Designing a nanobody against a Saccharibacillus DUF4258 protein

A glutamate projects from a helix at the binding site of our target, the DUF4258 domain-containing protein from Saccharibacillus. The site also holds other acidic residues, a cluster of leucines and a strand whose backbone is open to hydrogen bonding.

Target sequence: MIKSGGVDSEVIAAHLKEALEQNRLLLTERAERDMERAHFDDEMLSEFLRTPRRIDKYEGRRDNGCSYILYGVRTTRAVVSVHDGYVTLVCLKHNPFPAVG

Starting nanobody (VHH): EVQLVESGGGVVQPGRSLRLSCAASGFFFGSYTMHWVRQAPGKGLEWIGNINPGGTTNYNPSLKSLVTISRDDSTNTLYLQMNSLRAEDTAIYYCARGGAYDSKPTSDPSDLKYWGKGTLVTVSS

All structures and binding changes here are computed predictions, not measurements. Residues are numbered sequentially along each chain, not by an antibody scheme.

In the starting design, that glutamate, target E32, forms a salt bridge with binder R97 and a hydrogen bond with binder Y32. In the binder's CDR1 loop, F28 rests against target L20, L25, D42 and L45, while S31 hydrogen-bonds to the backbone of target L27. In CDR3, binder A100, Y101 and D102 run along target L26 to E29.

Q: What happens with F27Y+A100H+D102N, which alters CDR1 and CDR3?

A: The mutant ranks lower than the start. Binder F27 only grazed target D42, but A100 and D102 lay against target T28, and D102 hydrogen-bonded to the backbone of target E29. No reliable binding pose emerges, so disruption of this close CDR3 fit is only a guess.

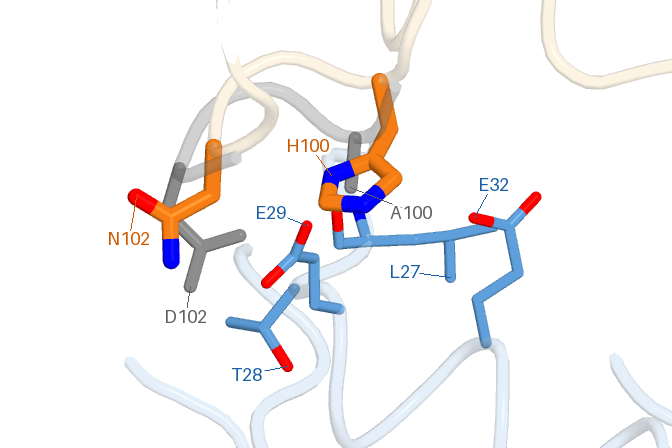
A100H and D102N beside target L27, T28, E29 and E32, with old side chains gray, new ones orange and target residues blue. Only one of the repeated predictions is pictured each time, with dashes for its possible hydrogen bonds; some don't hold up in repeat predictions, and the text doesn't count them.

Q: What about A100G alone, in CDR3?

A: It is predicted to be damaging. Glycine removes the methyl group beside target T28 and E29 and makes the backbone more flexible. Either effect could explain why the binder can no longer be placed with confidence.

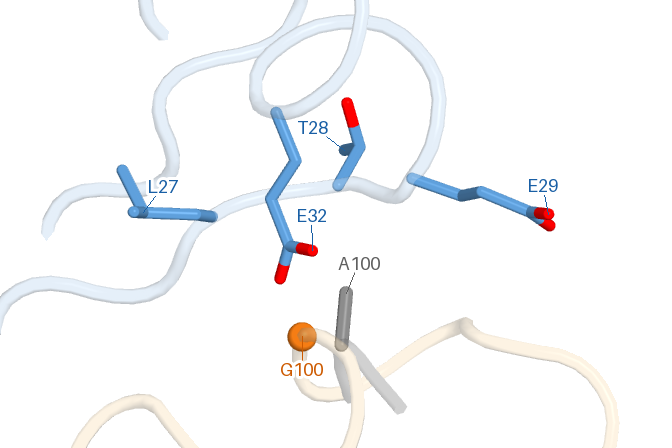
A100G with target L27, T28, E29 and E32.

Q: How does N52R+G54K+G99P, spanning CDR2 and CDR3, fare?

A: It ranks higher and becomes the best design so far. Binder K54 lies against target Y86, which glycine hardly reached, and lysine's long hydrocarbon stem is a plausible partner for an aromatic ring. Binder R52 makes no lasting contact, and P99 just brushes target E32.

CDR1 also shifts. Binder F28 gains contact with target S46 and a backbone hydrogen bond to target D42, S31 moves its hydrogen bond to the backbone of target L25, and Y32 loses its bond to target E32. This mutant cannot tell us which mutation deserves the credit.

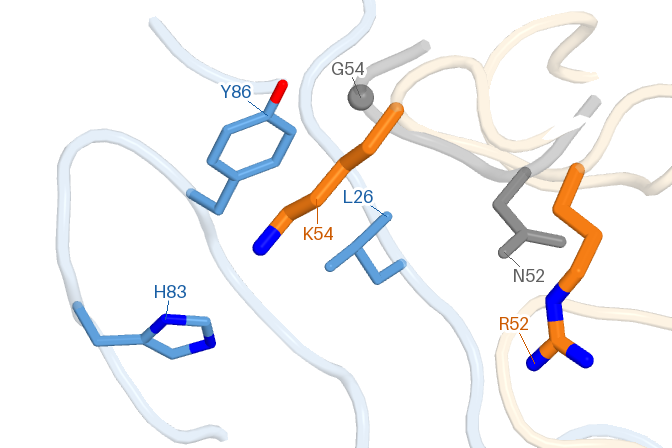
G54K and N52R with target L26, H83 and Y86.

Q: On that new background, what does G30I+Y32R+A100W do in CDR1 and CDR3?

A: It is expected to reduce affinity sharply. Binder G30 and A100 made backbone hydrogen bonds to target N23 and E32, respectively. Bulky replacements may prevent such close approaches, although there is no dependable pose to check this against.

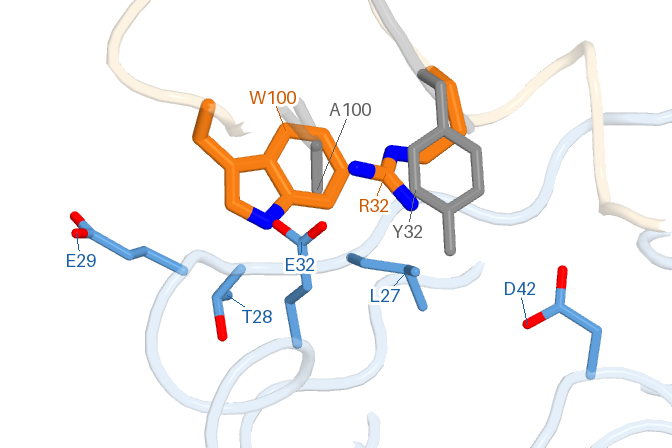
A100W and Y32R overlaid on the earlier pose, near target L27, E29, E32 and D42.

Q: Suppose only CDR1 changes, through F27S+F28Y+S31G?

A: The mutant ranks far lower, and its placement is uncertain. Binder F28 sat among target L20, L25 and L45, where tyrosine's hydroxyl may be costly to bury. Glycine also removes the serine side chain that bonded to the backbone of target L25.

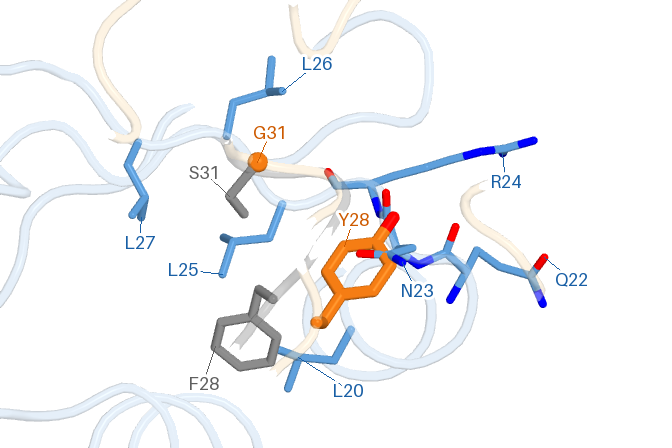
F28Y and S31G overlaid on the earlier pose, near target L20, N23, L25 and L27.

Q: What follows from Y101A in CDR3?

A: This mutation is predicted to be damaging. Tyrosine and alanine both merely graze target L27, so the contacts do not explain the loss.

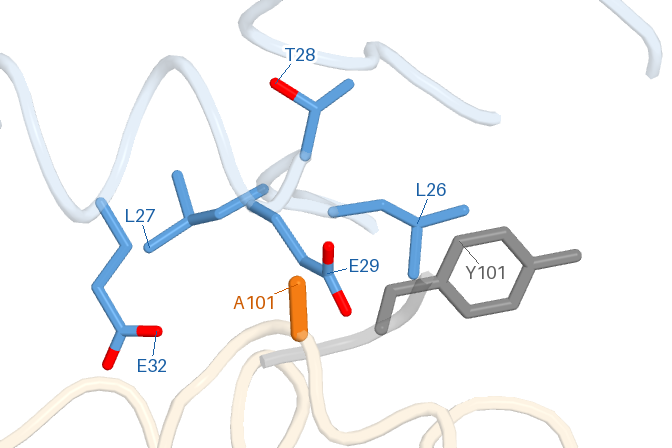
Y101A with target L26, L27, T28, E29 and E32.

Q: And Y101R, at the same position?

A: It ranks far below the best design so far, with no convincing pose. Since alanine also loses ground, the aromatic ring may help shape CDR3, and a charge may be unwelcome beside target L27.

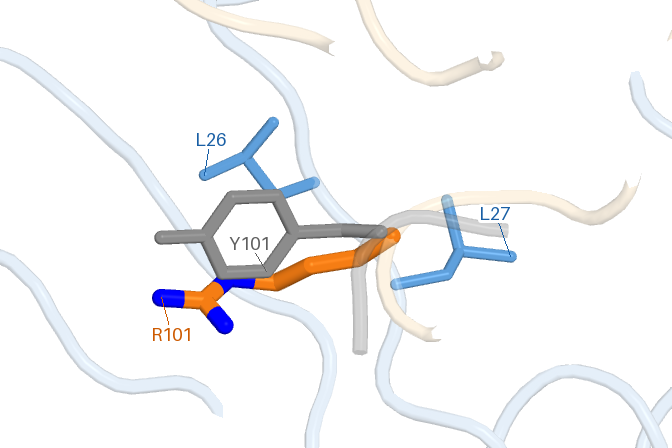
Y101R with target L26 and L27.

Q: Where does F29L+Y32N+A100F, in CDR1 and CDR3, land?

A: A large drop in affinity is predicted, and the pose is unresolved. Binder F29 and Y32 touched the target only lightly, whereas A100 nestled against target L27 and E32. Phenylalanine may be too big there, though losing the CDR1 rings could matter too.

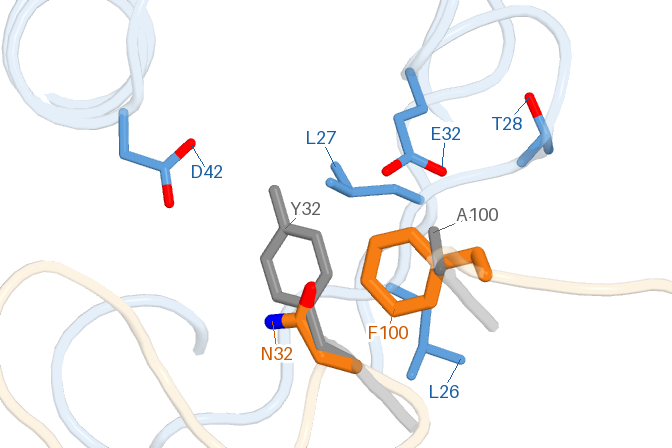
A100F and Y32N overlaid on the earlier pose, near target L27, T28, E32 and D42.

Q: What is the effect of S31Y+S103N+K113N in those same loops?

A: It is predicted to be very damaging, and no trustworthy complex emerges. Binder S103 and K113 had little or no target contact, so suspicion falls on S31Y, which puts a large ring where serine bonded to the backbone of target L25.

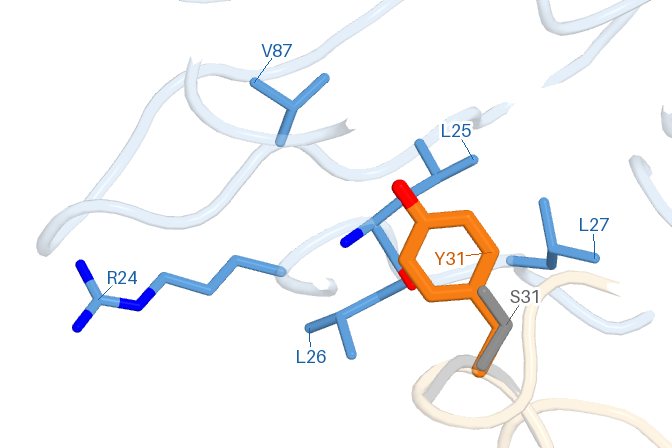
S31Y overlaid on the earlier pose, near target R24, L25, L26 and L27.

Q: How about G30H+A100I+D102R, again in CDR1 and CDR3?

A: This mutant ranks far lower and cannot be reliably positioned. Binder D102 had no persistent contact in the best design so far, while G30 and A100 hydrogen-bonded to target N23 and E32. Crowding at those small residues is again a reasonable inference.

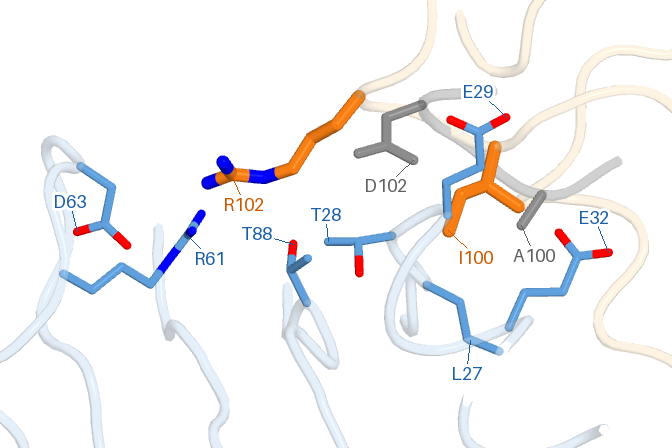
A100I and D102R with target L27, T28, E29, E32, R61 and D63.

Q: What comes of Y32K+P53F+K113A, one mutation in each CDR?

A: It is predicted to be tolerated, ranking about level, and is not carried forward. Light touches become firmer: binder K32 forms a salt bridge with target E32, and F53 leans on target L26 and Y86. Binder A113 stays out of contact. Meanwhile, binder F28 gains target L27 but loses target S46 and its bond to target D42, so gains and losses may cancel.

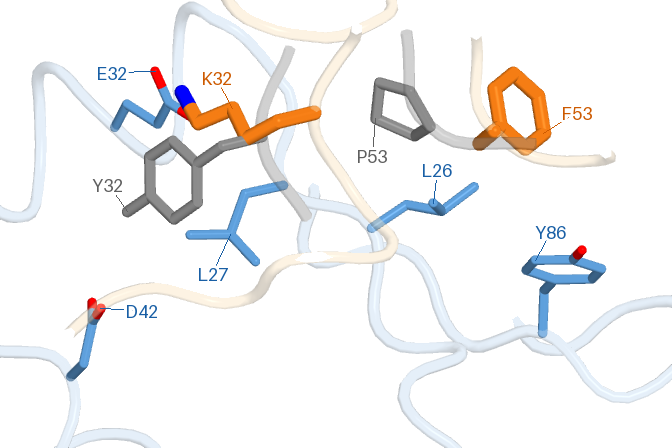
Y32K and P53F with target L26, L27, E32, D42 and Y86.

Q: How does S31P+P53L+P99L, also spread across the three CDRs, compare?

A: It ranks far lower, with no settled pose. Binder P53 and P99 only skimmed target L26 and E32. The likelier culprit is S31P, since proline lacks serine's hydroxyl and backbone NH and so cannot donate a hydrogen bond to target L25.

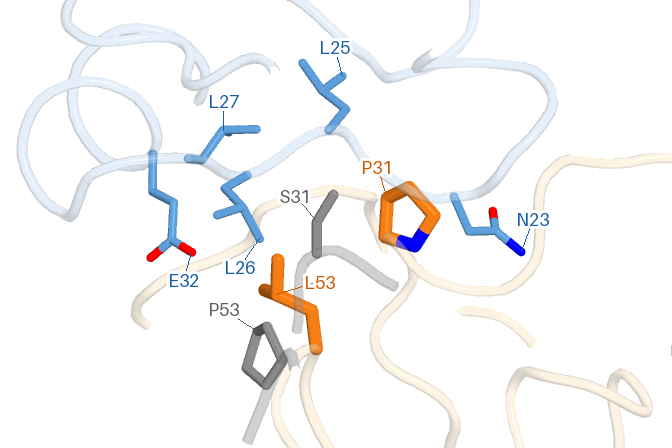
S31P and P53L with target N23, L25, L26, L27 and E32.

Q: What does S31W do by itself in CDR1?

A: It is expected to reduce affinity. The tryptophan settles against target L25, D42, L45 and S46, while binder F28 loses target L20, L25 and L45. The new ring appears to displace F28 from the leucine patch, and salt bridges gained from binder R97 and K113 to target E32 and E36 evidently do not compensate.

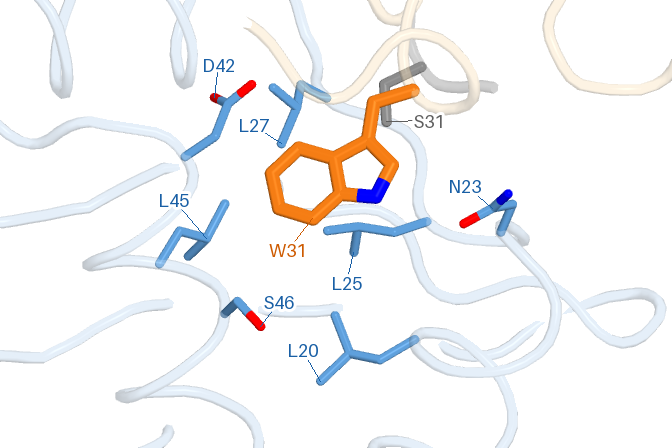
S31W with target L20, L25, D42, L45 and S46.

Q: What if CDR3 receives A100P+S103A+S110G?

A: The mutant is predicted to be advantageous and becomes the best design so far. Binder P100 sits against target E29 and E32, giving up alanine's contact with target L27 and its backbone hydrogen bond. Binder A103 brushes target E29 as serine did, and G110 has no lasting contact. In CDR1, F28 trades target L20 and S46 for L27, and S31 bonds to that leucine's backbone again. Compact, rigid proline may steady CDR3, but its contribution is not isolated.

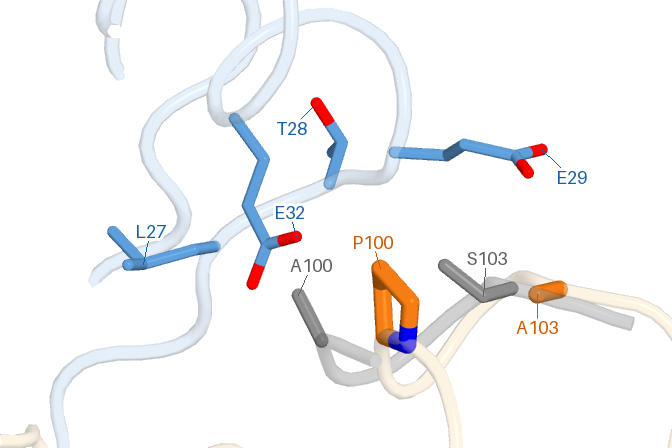
A100P and S103A with target L27, T28, E29 and E32.

Q: From there, what does K54L+P99G+D111Y do in CDR2 and CDR3?

A: Predicted affinity falls steeply, and the binder's position becomes uncertain. Of the replaced residues, only K54 had a persistent partner, target Y86, which makes its loss a plausible cause.

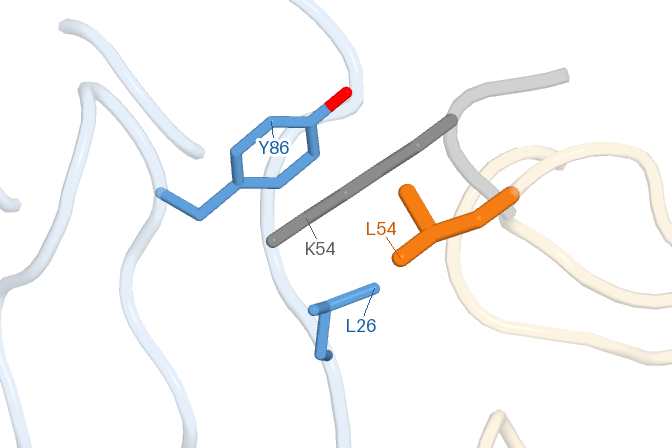
K54L with target L26 and Y86.

Q: What about K54G alone, restoring the original CDR2 residue?

A: It ranks far lower. Glycine scarcely reaches target Y86, where lysine lay against the ring. This single mutation shows that the prediction depends on K54, probably through that contact.

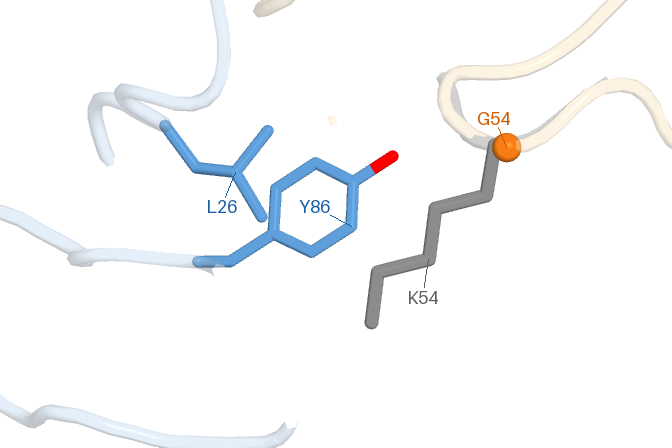
K54G with target L26 and Y86.

Q: And P99G alone, restoring the original CDR3 residue?

A: It is expected to enhance affinity and is kept. Neither residue makes a lasting target contact, so the effect is probably indirect, perhaps through added flexibility beside binder P100. Binder S31 and Y32 now rest on target L27, and the S31 hydrogen bond returns to the backbone of target L25, while F28 and P53 let go of target L27 and L26, respectively. P99G is therefore unlikely to explain the loss in K54L+P99G+D111Y.

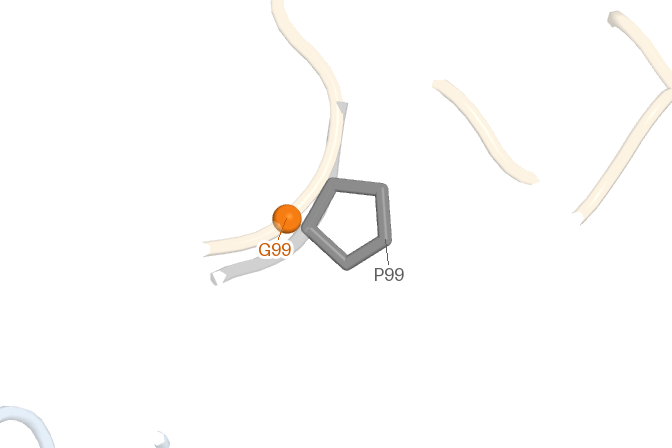
P99G, with no target residue near enough to be drawn.

That mutant is the best overall. It carries N52R+G54K+A100P+S103A+S110G and ranks far above the start, with a moderately confident predicted interface.

Final nanobody: EVQLVESGGGVVQPGRSLRLSCAASGFFFGSYTMHWVRQAPGKGLEWIGNIRPKGTTNYNPSLKSLVTISRDDSTNTLYLQMNSLRAEDTAIYYCARGGPYDAKPTSDPGDLKYWGKGTLVTVSS

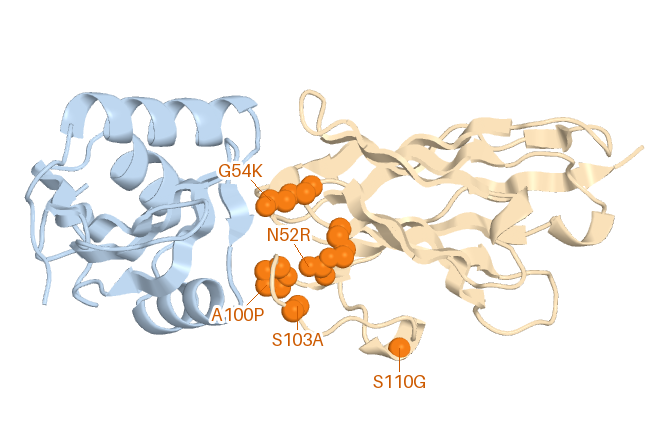
The final complex, with the target pale blue, the binder pale orange and side chains that differ from the start as orange spheres.

Against this target, the predictions favor a CDR1 with hydrophobic F28 on target L25 and L45, small G30 beside target N23, and S31 hydrogen-bonding to the strand backbone. Binder Y32 bonds to target E32, although lysine there is tolerated in one combination. In CDR2, they favor the long side chain of K54 against target Y86. In CDR3, they favor flexible G99 before compact P100, which fits against target L27, T28, E29 and E32, followed by aromatic Y101 on target L26.

The predictions argue against a large ring at binder position 31 and against stripping the side chain from 54, 100 or 101. Bulk at 30 or 100 also looks unfavorable, though that evidence comes only from combined mutations.